# Reading a minibinder interface through its mutations

The starting design was an 86-residue minibinder, modelled with a loop and its second and third helices lying against the target, a Streptomyces protein containing a bacterial-type beta-hexosaminidase N-terminal domain. All structures and effects described here were computed, and none was tested in the laboratory.

Target sequence: MPAVAQEAQEPPPVTVPALTDWAPESGSYAFGADTRLVADSAVERRVAGTLADDLRAAGHGTVPVVRGGARTGDIVIDVRPGKASLGAEGYELHAGKRLSVTGATETGAFYGTRTLLQLLAQGDRVPAGRTVDVPRYQERGVGVCATAYEGLQGLGS

Starting binder sequence: QSYLTVEFTAGTVGEASAKALRVVLKAFGVFMSREVSKEDMARLLARMLENPRIRRRVAEQAARNLRGNGTVSLSRRGRIRMRVRQ

Computed backbone of the complex, before any changes:
Amino acid sequence: MPAVAQEAQEPPPVTVPALTDWAPESGSYAFGADTRLVADSAVERRVAGTLADDLRAAGHGTVPVVRGGARTGDIVIDVRPGKASLGAEGYELHAGKRLSVTGATETGAFYGTRTLLQLLAQGDRVPAGRTVDVPRYQERGVGVCATAYEGLQGLGS
Amino acid sequence: QSYLTVEFTAGTVGEASAKALRVVLKAFGVFMSREVSKEDMARLLARMLENPRIRRRVAEQAARNLRGNGTVSLSRRGRIRMRVRQ
């Protein structure tokens, strides 16, 4: 008897900018009360600390930052200079049993956490899959990068 | 002090200005890493507002995030009204 249905993969989540190379996988990542941010180096811990603060500001509660090995459900923050193809601002995001955000630099990893916040704004489950996002420098050069970087655009003076 | 006042549902977000969309997404705790189009912001916000559980959560958090700088209300039909001090 053929399988009646493999659980259908959900369409890619909406992000800004749109994910152009989302590669779907089976299952989903689940964010919950036991979620931890895993970060080891000083750079990785800075990114994770900012993400923890931003998760709280987005209504996801308090998420501890821990060192050491990752387990199912963790969000892993990696900064790997050897991933030169990511460049100064690119990142890779992989959602599966755990979720990882990898940059070649602190800035790239940080930008990946912005995408993660958008995914979690749409629900506590992220469709399993992976993507690589490397920003185009021409767009970055128009003088609005500080606004996009902050995420806190233009409110108040 | 001036205020930005916005009101929309998932179905009407495309009518909002880019400035209004950025203000609302920021209040919802959604941070963007790069310059993004109005259309992309509207698409994300519409997705967030289509789910009653999510829109209630983000509206409640936005009220906390804006304390002193604005107000947020959410109707049972999913209309968000927000006033934010400029």
């Amino acid at each position: 008897m053929p399988a009646v249905a493999q659980e259908a993969q959900e369409p890619p989540p909406v992000t800004v900018p749109a994910l152009t190379d989302w590669a779907p996988e089976s299952g989903s990542y689940a964010f919950g009360a036991d979620t931890r941010l895993v970060a080891d180096s000083a750079v990785e811990r800075r990114v994770a600390g900012t993400l923890a603060d931003d998760l709280r500001a987005a209504g996801h509660g308090t998420v501890p930052v821990v060192r050491g090995g990752a387990r199912t459900g963790d969000i892993v923050i990696d900064v790997r200079p050897g991933k030169a193809s990511l460049g100064a601002e690119g990142y890779e995001l992989h959602a599966g049993k755990r979720l990882s955000v990898t940059g070649a630099t602190e800035t790239g990893a940080f930008y990946g956490t912005r995408t993660l916040l958008q995914l979690l704004a749409q629900g506590d489950r992220v469709p399993a899959g992976r993507t690589v996002d490397v920003p185009r420098y021409q767009e970055r050069g128009v003088g609005v990068c500080a606004t996009a970087y902050e995420g806190l655009q233009g409110l108040g003076s | 002090q001036s205020y930005l006042t916005v009101e929309f549902t998932a179905g009407t977000v495309g009518e909002a200005s880019a400035k209004a969309l950025r203000v609302v997404l920021k209040a919802f705790g959604v941070f963007m890493s790069r310059e993004v189009s109005k259309e992309d912001m509207a698409r994300l916000l519409a997705r967030m507002l289509e789910n009653p559980r999510i829109r209630r959560r983000v509206a409640e958090q936005a009220a906390r995030n804006l304390r002193g700088n604005g107000t947020v209300s959410l109707s049972r039909r999913g209309r968000i009204r927000m006033r934010v001090r400029q």

The binder's loop, from Phe31 to Val36, touched target residues including Val16, Pro17 and Arg114. Helix 2 rested on the target's Val14, Val16, Gln118, Ala121 and Gln122, while helix 3 reached its Ala57 to Gly59 stretch and Asp124. Each trial made one mutation in the template, meaning the best design up to that point.

## The binder's loop

Trial 1 introduced p.Val36Phe, replacing a valine that sat against the target's Val16 and Pro17. The resulting complex was predicted to be far looser than with the template. No reliable placement emerged for the variant, perhaps because an aromatic ring was too bulky for the space. Val36 was kept.

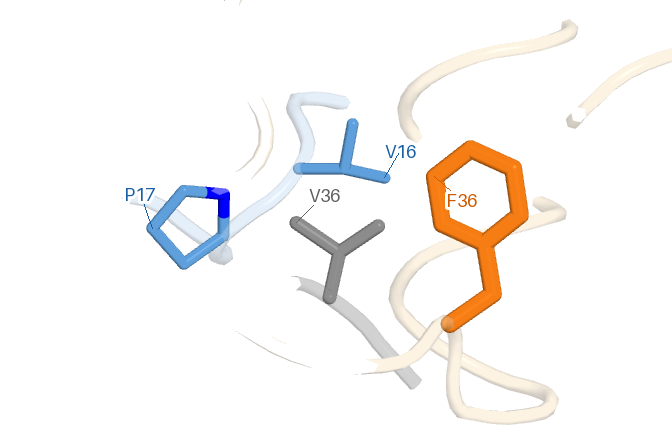
The p.Val36Phe variant laid onto the template's pose, with the old side chain gray, the new one orange and target residues Val16 and Pro17 blue. Here and below, any dashes link polar atoms that lie close in one sampled model; only those that persist from model to model count as bonds in the text.

Trial 2 made p.Phe31Pro, where the phenylalanine had touched the target's Asp54. Once this mutation was made, the modelled interaction was greatly strengthened, and the variant became the template. The binder shifted, setting Pro31 against target Arg114 and Leu117 with a backbone hydrogen bond to Gln118. Binder Arg34 lost its salt bridge to target Asp133, and binder Arg57 its hydrogen bond to the backbone of target Leu120. Proline restricts backbone rotation, so it may have held the loop in a shape that fitted well enough to outweigh those losses.

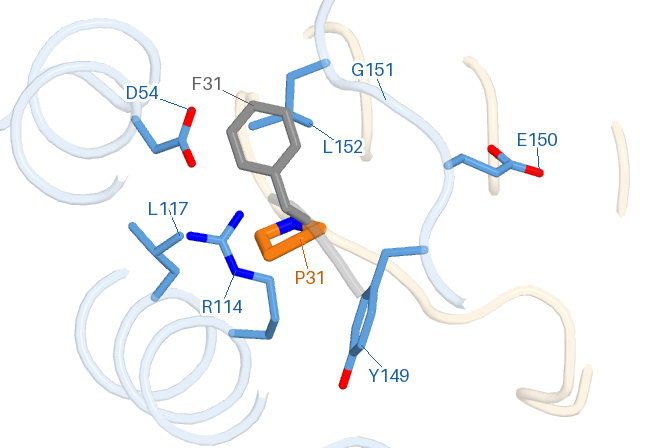
The p.Phe31Pro site with target residues including Asp54, Arg114 and Leu117.

## The helical face

In trial 3, p.Asn65Asp changed a helix 3 residue that hydrogen-bonded to the backbone of target Ala57 and touched Leu155. This variant's predicted binding was far weaker than the template's, and its position on the target was uncertain. Aspartate resembles asparagine in shape but cannot donate a hydrogen bond to a backbone carbonyl, which probably mattered here. Asn65 stayed.

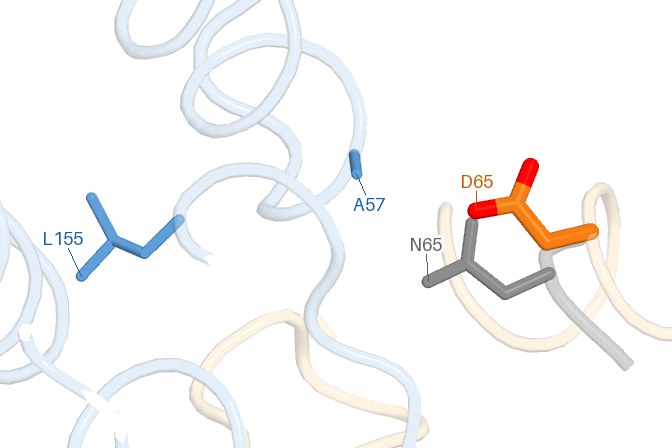
The p.Asn65Asp site with target Ala57 and Leu155.

Trial 4 tested p.Asp40Ala in helix 2, where the aspartate lay against target Val16. The modelled complex was much looser than with the template, and the mutation was dropped. No dependable pose was found. Alanine may have been too short to keep the contact, although that alone hardly explained so large an effect.

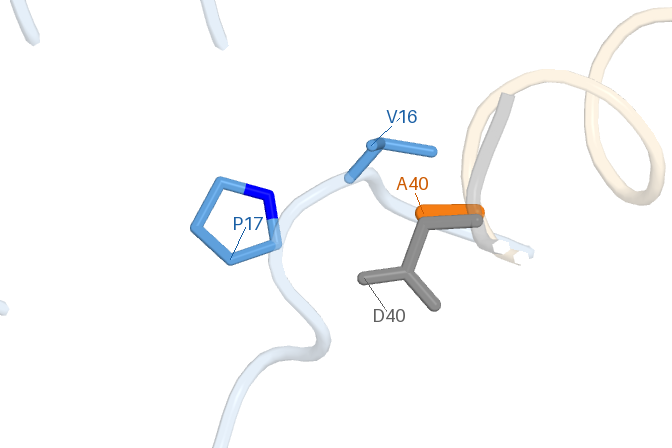
The p.Asp40Ala variant laid onto the template's pose, beside target Val16 and Pro17.

Trial 5 made p.Arg47Asp, replacing a helix 2 arginine that touched target Val14 and hydrogen-bonded to Gln122. With this change, the predicted interaction was severely undermined, so the template stood. The binder sat differently, and Asp47 reached only Val14. The shorter, oppositely charged side chain presumably could not span the surface that arginine had covered.

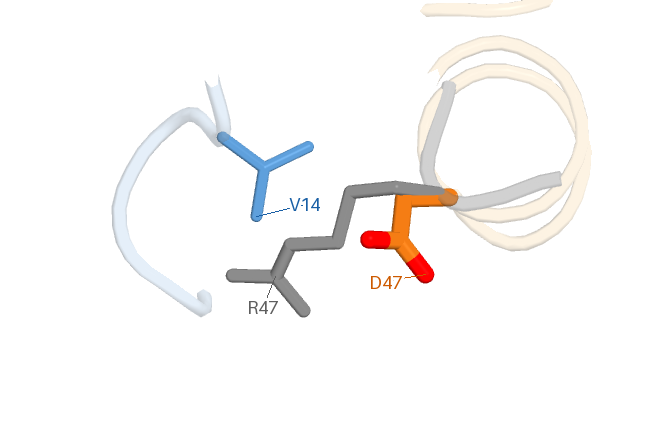
The p.Arg47Asp site near target Val14, with the template laid onto the new pose.

## The loop and helix 3

In trial 6, p.Met32Val replaced a loop methionine that touched target Gln118 and shared a backbone hydrogen bond with Glu150. The variant's computed binding was stronger than the template's, and it was carried forward. Val32 settled against target Val16, while binder Val30 gained contacts with target Gln118 and Ala121. A compact, beta-branched residue may have helped this stretch of loop seat itself.

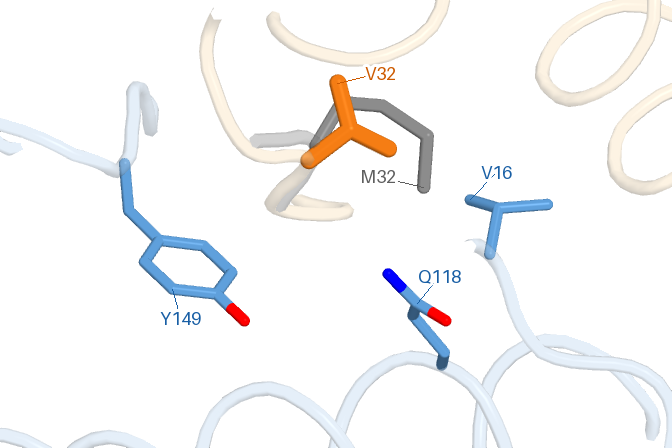
The p.Met32Val site with target Val16, Gln118 and Tyr149.

Trial 7 introduced p.Arg57Lys in helix 3, where arginine formed a salt bridge with target Asp124. The complex was predicted to be about as tight as with the template, which was retained. Lys57 instead touched target Gly59 and hydrogen-bonded to His60. Binder Arg34 also reached target Ala148, and binder Gln61 hydrogen-bonded to the backbone of target Ala57. These contacts may have offset the missing salt bridge.

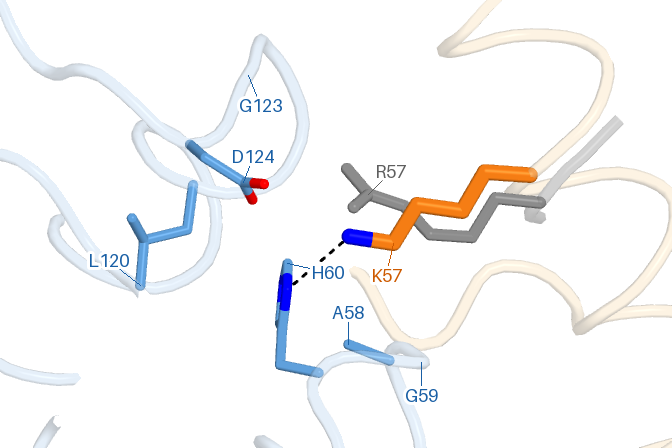
The p.Arg57Lys site with target residues including Gly59, His60 and Asp124.

Trial 8 made p.Gln61Met one helical turn along, where glutamine covered target Ala57, Ala58 and Gly59. Once methionine was in place, the modelled interaction was weakened, and Gln61 was kept. Met61 no longer reached Ala58, and binder Ile54 left target Gly123, although binder Pro31 gained target Tyr149. A polar amide probably suited these small residues and their accessible backbone better than a nonpolar chain did.

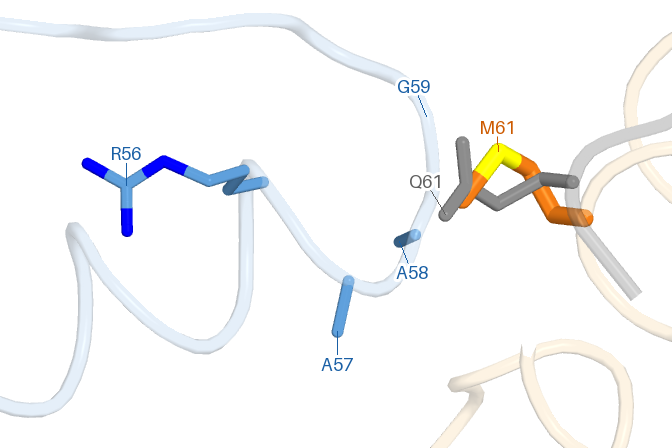
The p.Gln61Met site with target Arg56, Ala57, Ala58 and Gly59.

## The loop and its flanking helices

In trial 9, p.Lys26Tyr changed a helix 1 lysine that rested on target Gly151. Predicted binding for this variant was weaker than for the template, and it was set aside. Tyr26 met target Tyr149 and Leu152, but the binder shifted and its Pro31 lost the backbone hydrogen bond to target Gln118. The ring seemed to gain local packing at the expense of the loop's fit.

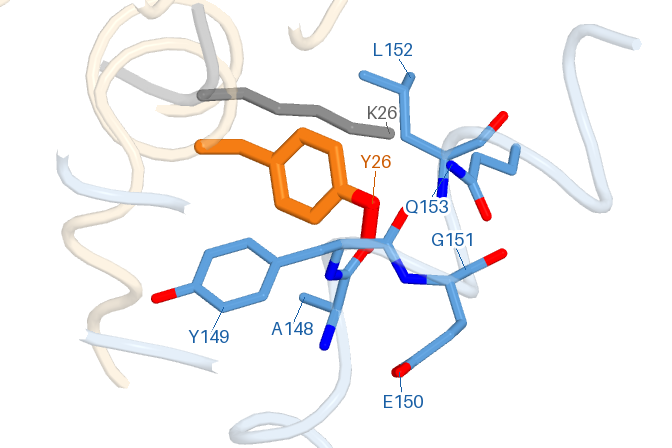
The p.Lys26Tyr site with the target segment from Ala148 to Gln153.

Trial 10 tested p.Leu44Pro within helix 2, where leucine nestled among target Val16, Gln118 and Gln122. The computed complex was far looser than with the template, and no convincing arrangement emerged. Proline lacks the backbone NH needed for helical hydrogen bonding, so it likely distorted the helix as well as removing leucine's packing. Leu44 remained.

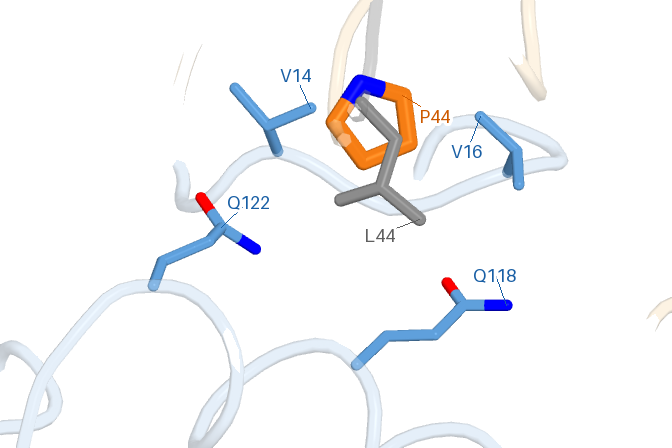
The p.Leu44Pro variant laid onto the template's pose, with target Val14, Val16, Gln118 and Gln122.

Trial 11 made p.Glu35Val at a loop position that only grazed target Val142. After this mutation, the predicted interaction was sharply undermined, and Glu35 was kept. The variant could not be placed reliably. So faint a contact did not explain the result, though valine may have altered the loop's preferred shape.

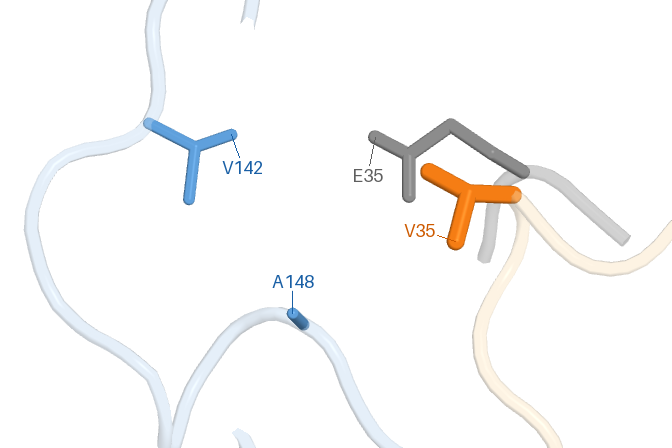
The p.Glu35Val variant laid onto the template's pose, with target Val142 and Ala148.

In trial 12, p.Arg47Ile replaced the helix 2 arginine, which in this template lay across target Val14 and Gln122. The variant's modelled binding was far weaker than the template's, so arginine stayed. In a shifted pose, Ile47 merely brushed target Asp54 and Arg114, while binder Val32 and Ile54 lost target Val16 and Gly123, respectively. Together with the aspartate result, this suggested a need for arginine's reach, its charge or both.

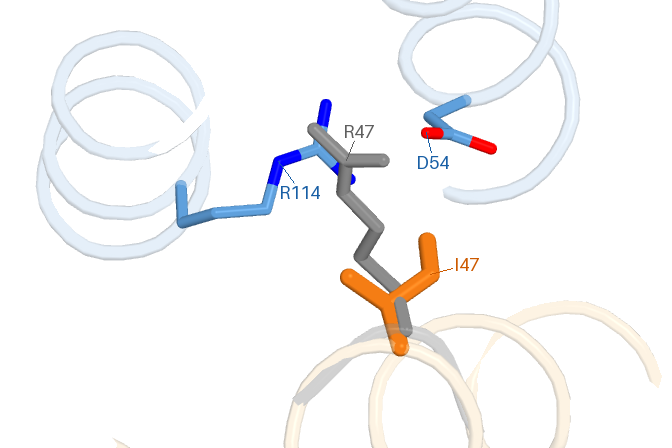
The p.Arg47Ile site near target Asp54 and Arg114, with the template laid onto the new pose.

Trial 13 introduced p.Met48Ile at the next position, where methionine touched target Ala121. The complex was predicted to be about as tight as with the template, and the mutation was not adopted. Ile48 made the same contact, suggesting that either hydrophobic side chain could cover alanine's methyl group.

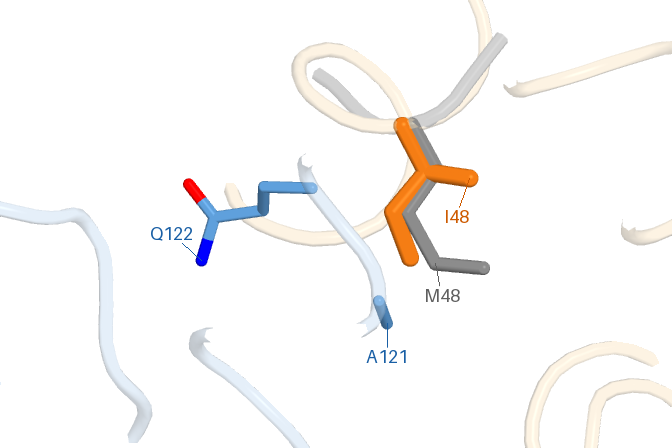
The p.Met48Ile site with target Ala121 and Gln122.

## Around the target's Tyr149 and Asp124

Trial 14 made p.Ser33Pro, replacing a loop serine that lay against target Tyr149. Once it was made, the computed interaction was strengthened, and the variant became the template. Pro33 kept Tyr149 and added target Val16 and Pro17, while binder Arg53 formed a salt bridge with target Asp124. Binder Val32 gave up target Val16, and binder Ile54 left target Gly123. The proline ring plausibly filled a nonpolar patch while stiffening the loop.

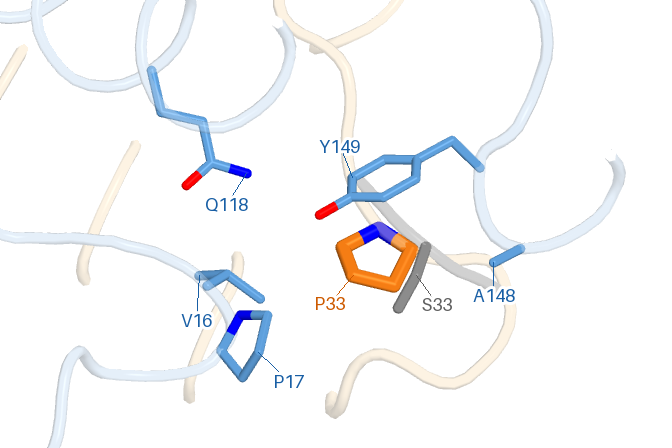
The p.Ser33Pro site with target residues including Val16, Pro17 and Tyr149.

In trial 15, p.Arg57Glu changed the helix 3 arginine that touched target Gly59, hydrogen-bonded to the Leu120 backbone and paired with Asp124. This variant's predicted binding was far weaker than the template's, and it was discarded. The binder adopted another pose, in which Glu57 had no consistent partner. Since lysine had been tolerated here, repulsion from target Asp124 was a likely cause.

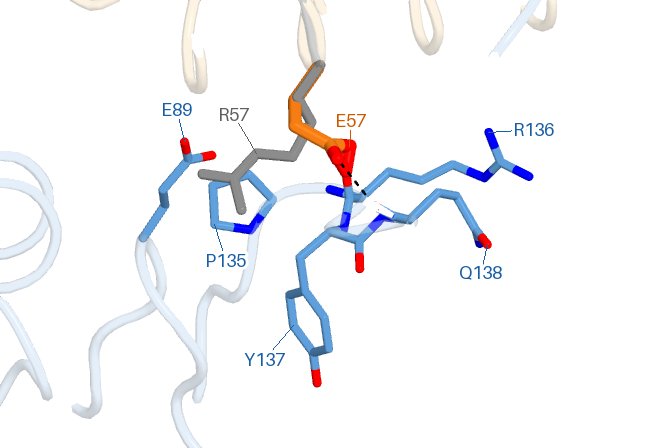
The p.Arg57Glu site near target Glu89 and Pro135 to Gln138, with the template laid onto the new pose.

## The whole interface

The best design carried p.Phe31Pro, p.Met32Val and p.Ser33Pro. It was predicted to bind far better than the starting design, with a confidently modelled interface.

Final binder sequence: QSYLTVEFTAGTVGEASAKALRVVLKAFGVPVPREVSKEDMARLLARMLENPRIRRRVAEQAARNLRGNGTVSLSRRGRIRMRVRQ

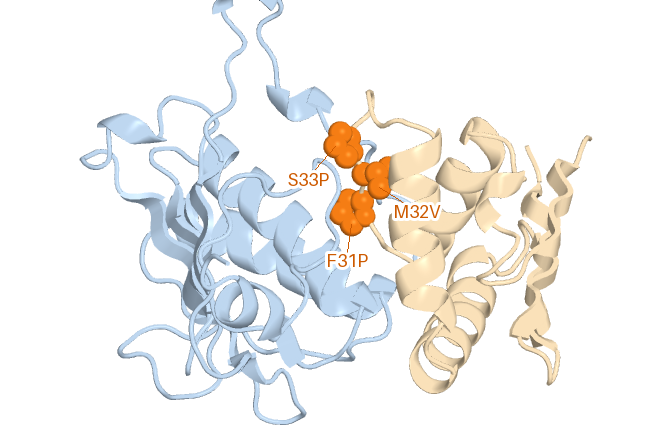
The final complex, with the target pale blue, the binder pale orange and the side chains that differ from the start as orange spheres.

For this target, the predictions favored compact, conformationally restricted residues in the binder's loop: proline at 31 against target Arg114, Leu117 and Leu152, valine at 32, and proline at 33 against target Val16, Pro17 and Tyr149. In that arrangement, binder Val32 and Arg34 made backbone hydrogen bonds to target Glu150 and Ala148, respectively.

On helix 2, they favored Asp40 beside target Val16, leucine at 44 and a long arginine at 47 over target Val14 and Gln122, and methionine or isoleucine at 48. On helix 3, they favored a positive charge at 57 and neutral amides at 61 and 65, facing the target's backbone around Ala57.

The predictions disfavored aromatic rings at binder positions 26, 31 and 36, acids at 47, 57 and 65, isoleucine at 47, and proline in the helix at 44. They also favored keeping Glu35 over valine, even though that glutamate made almost no contact with the target.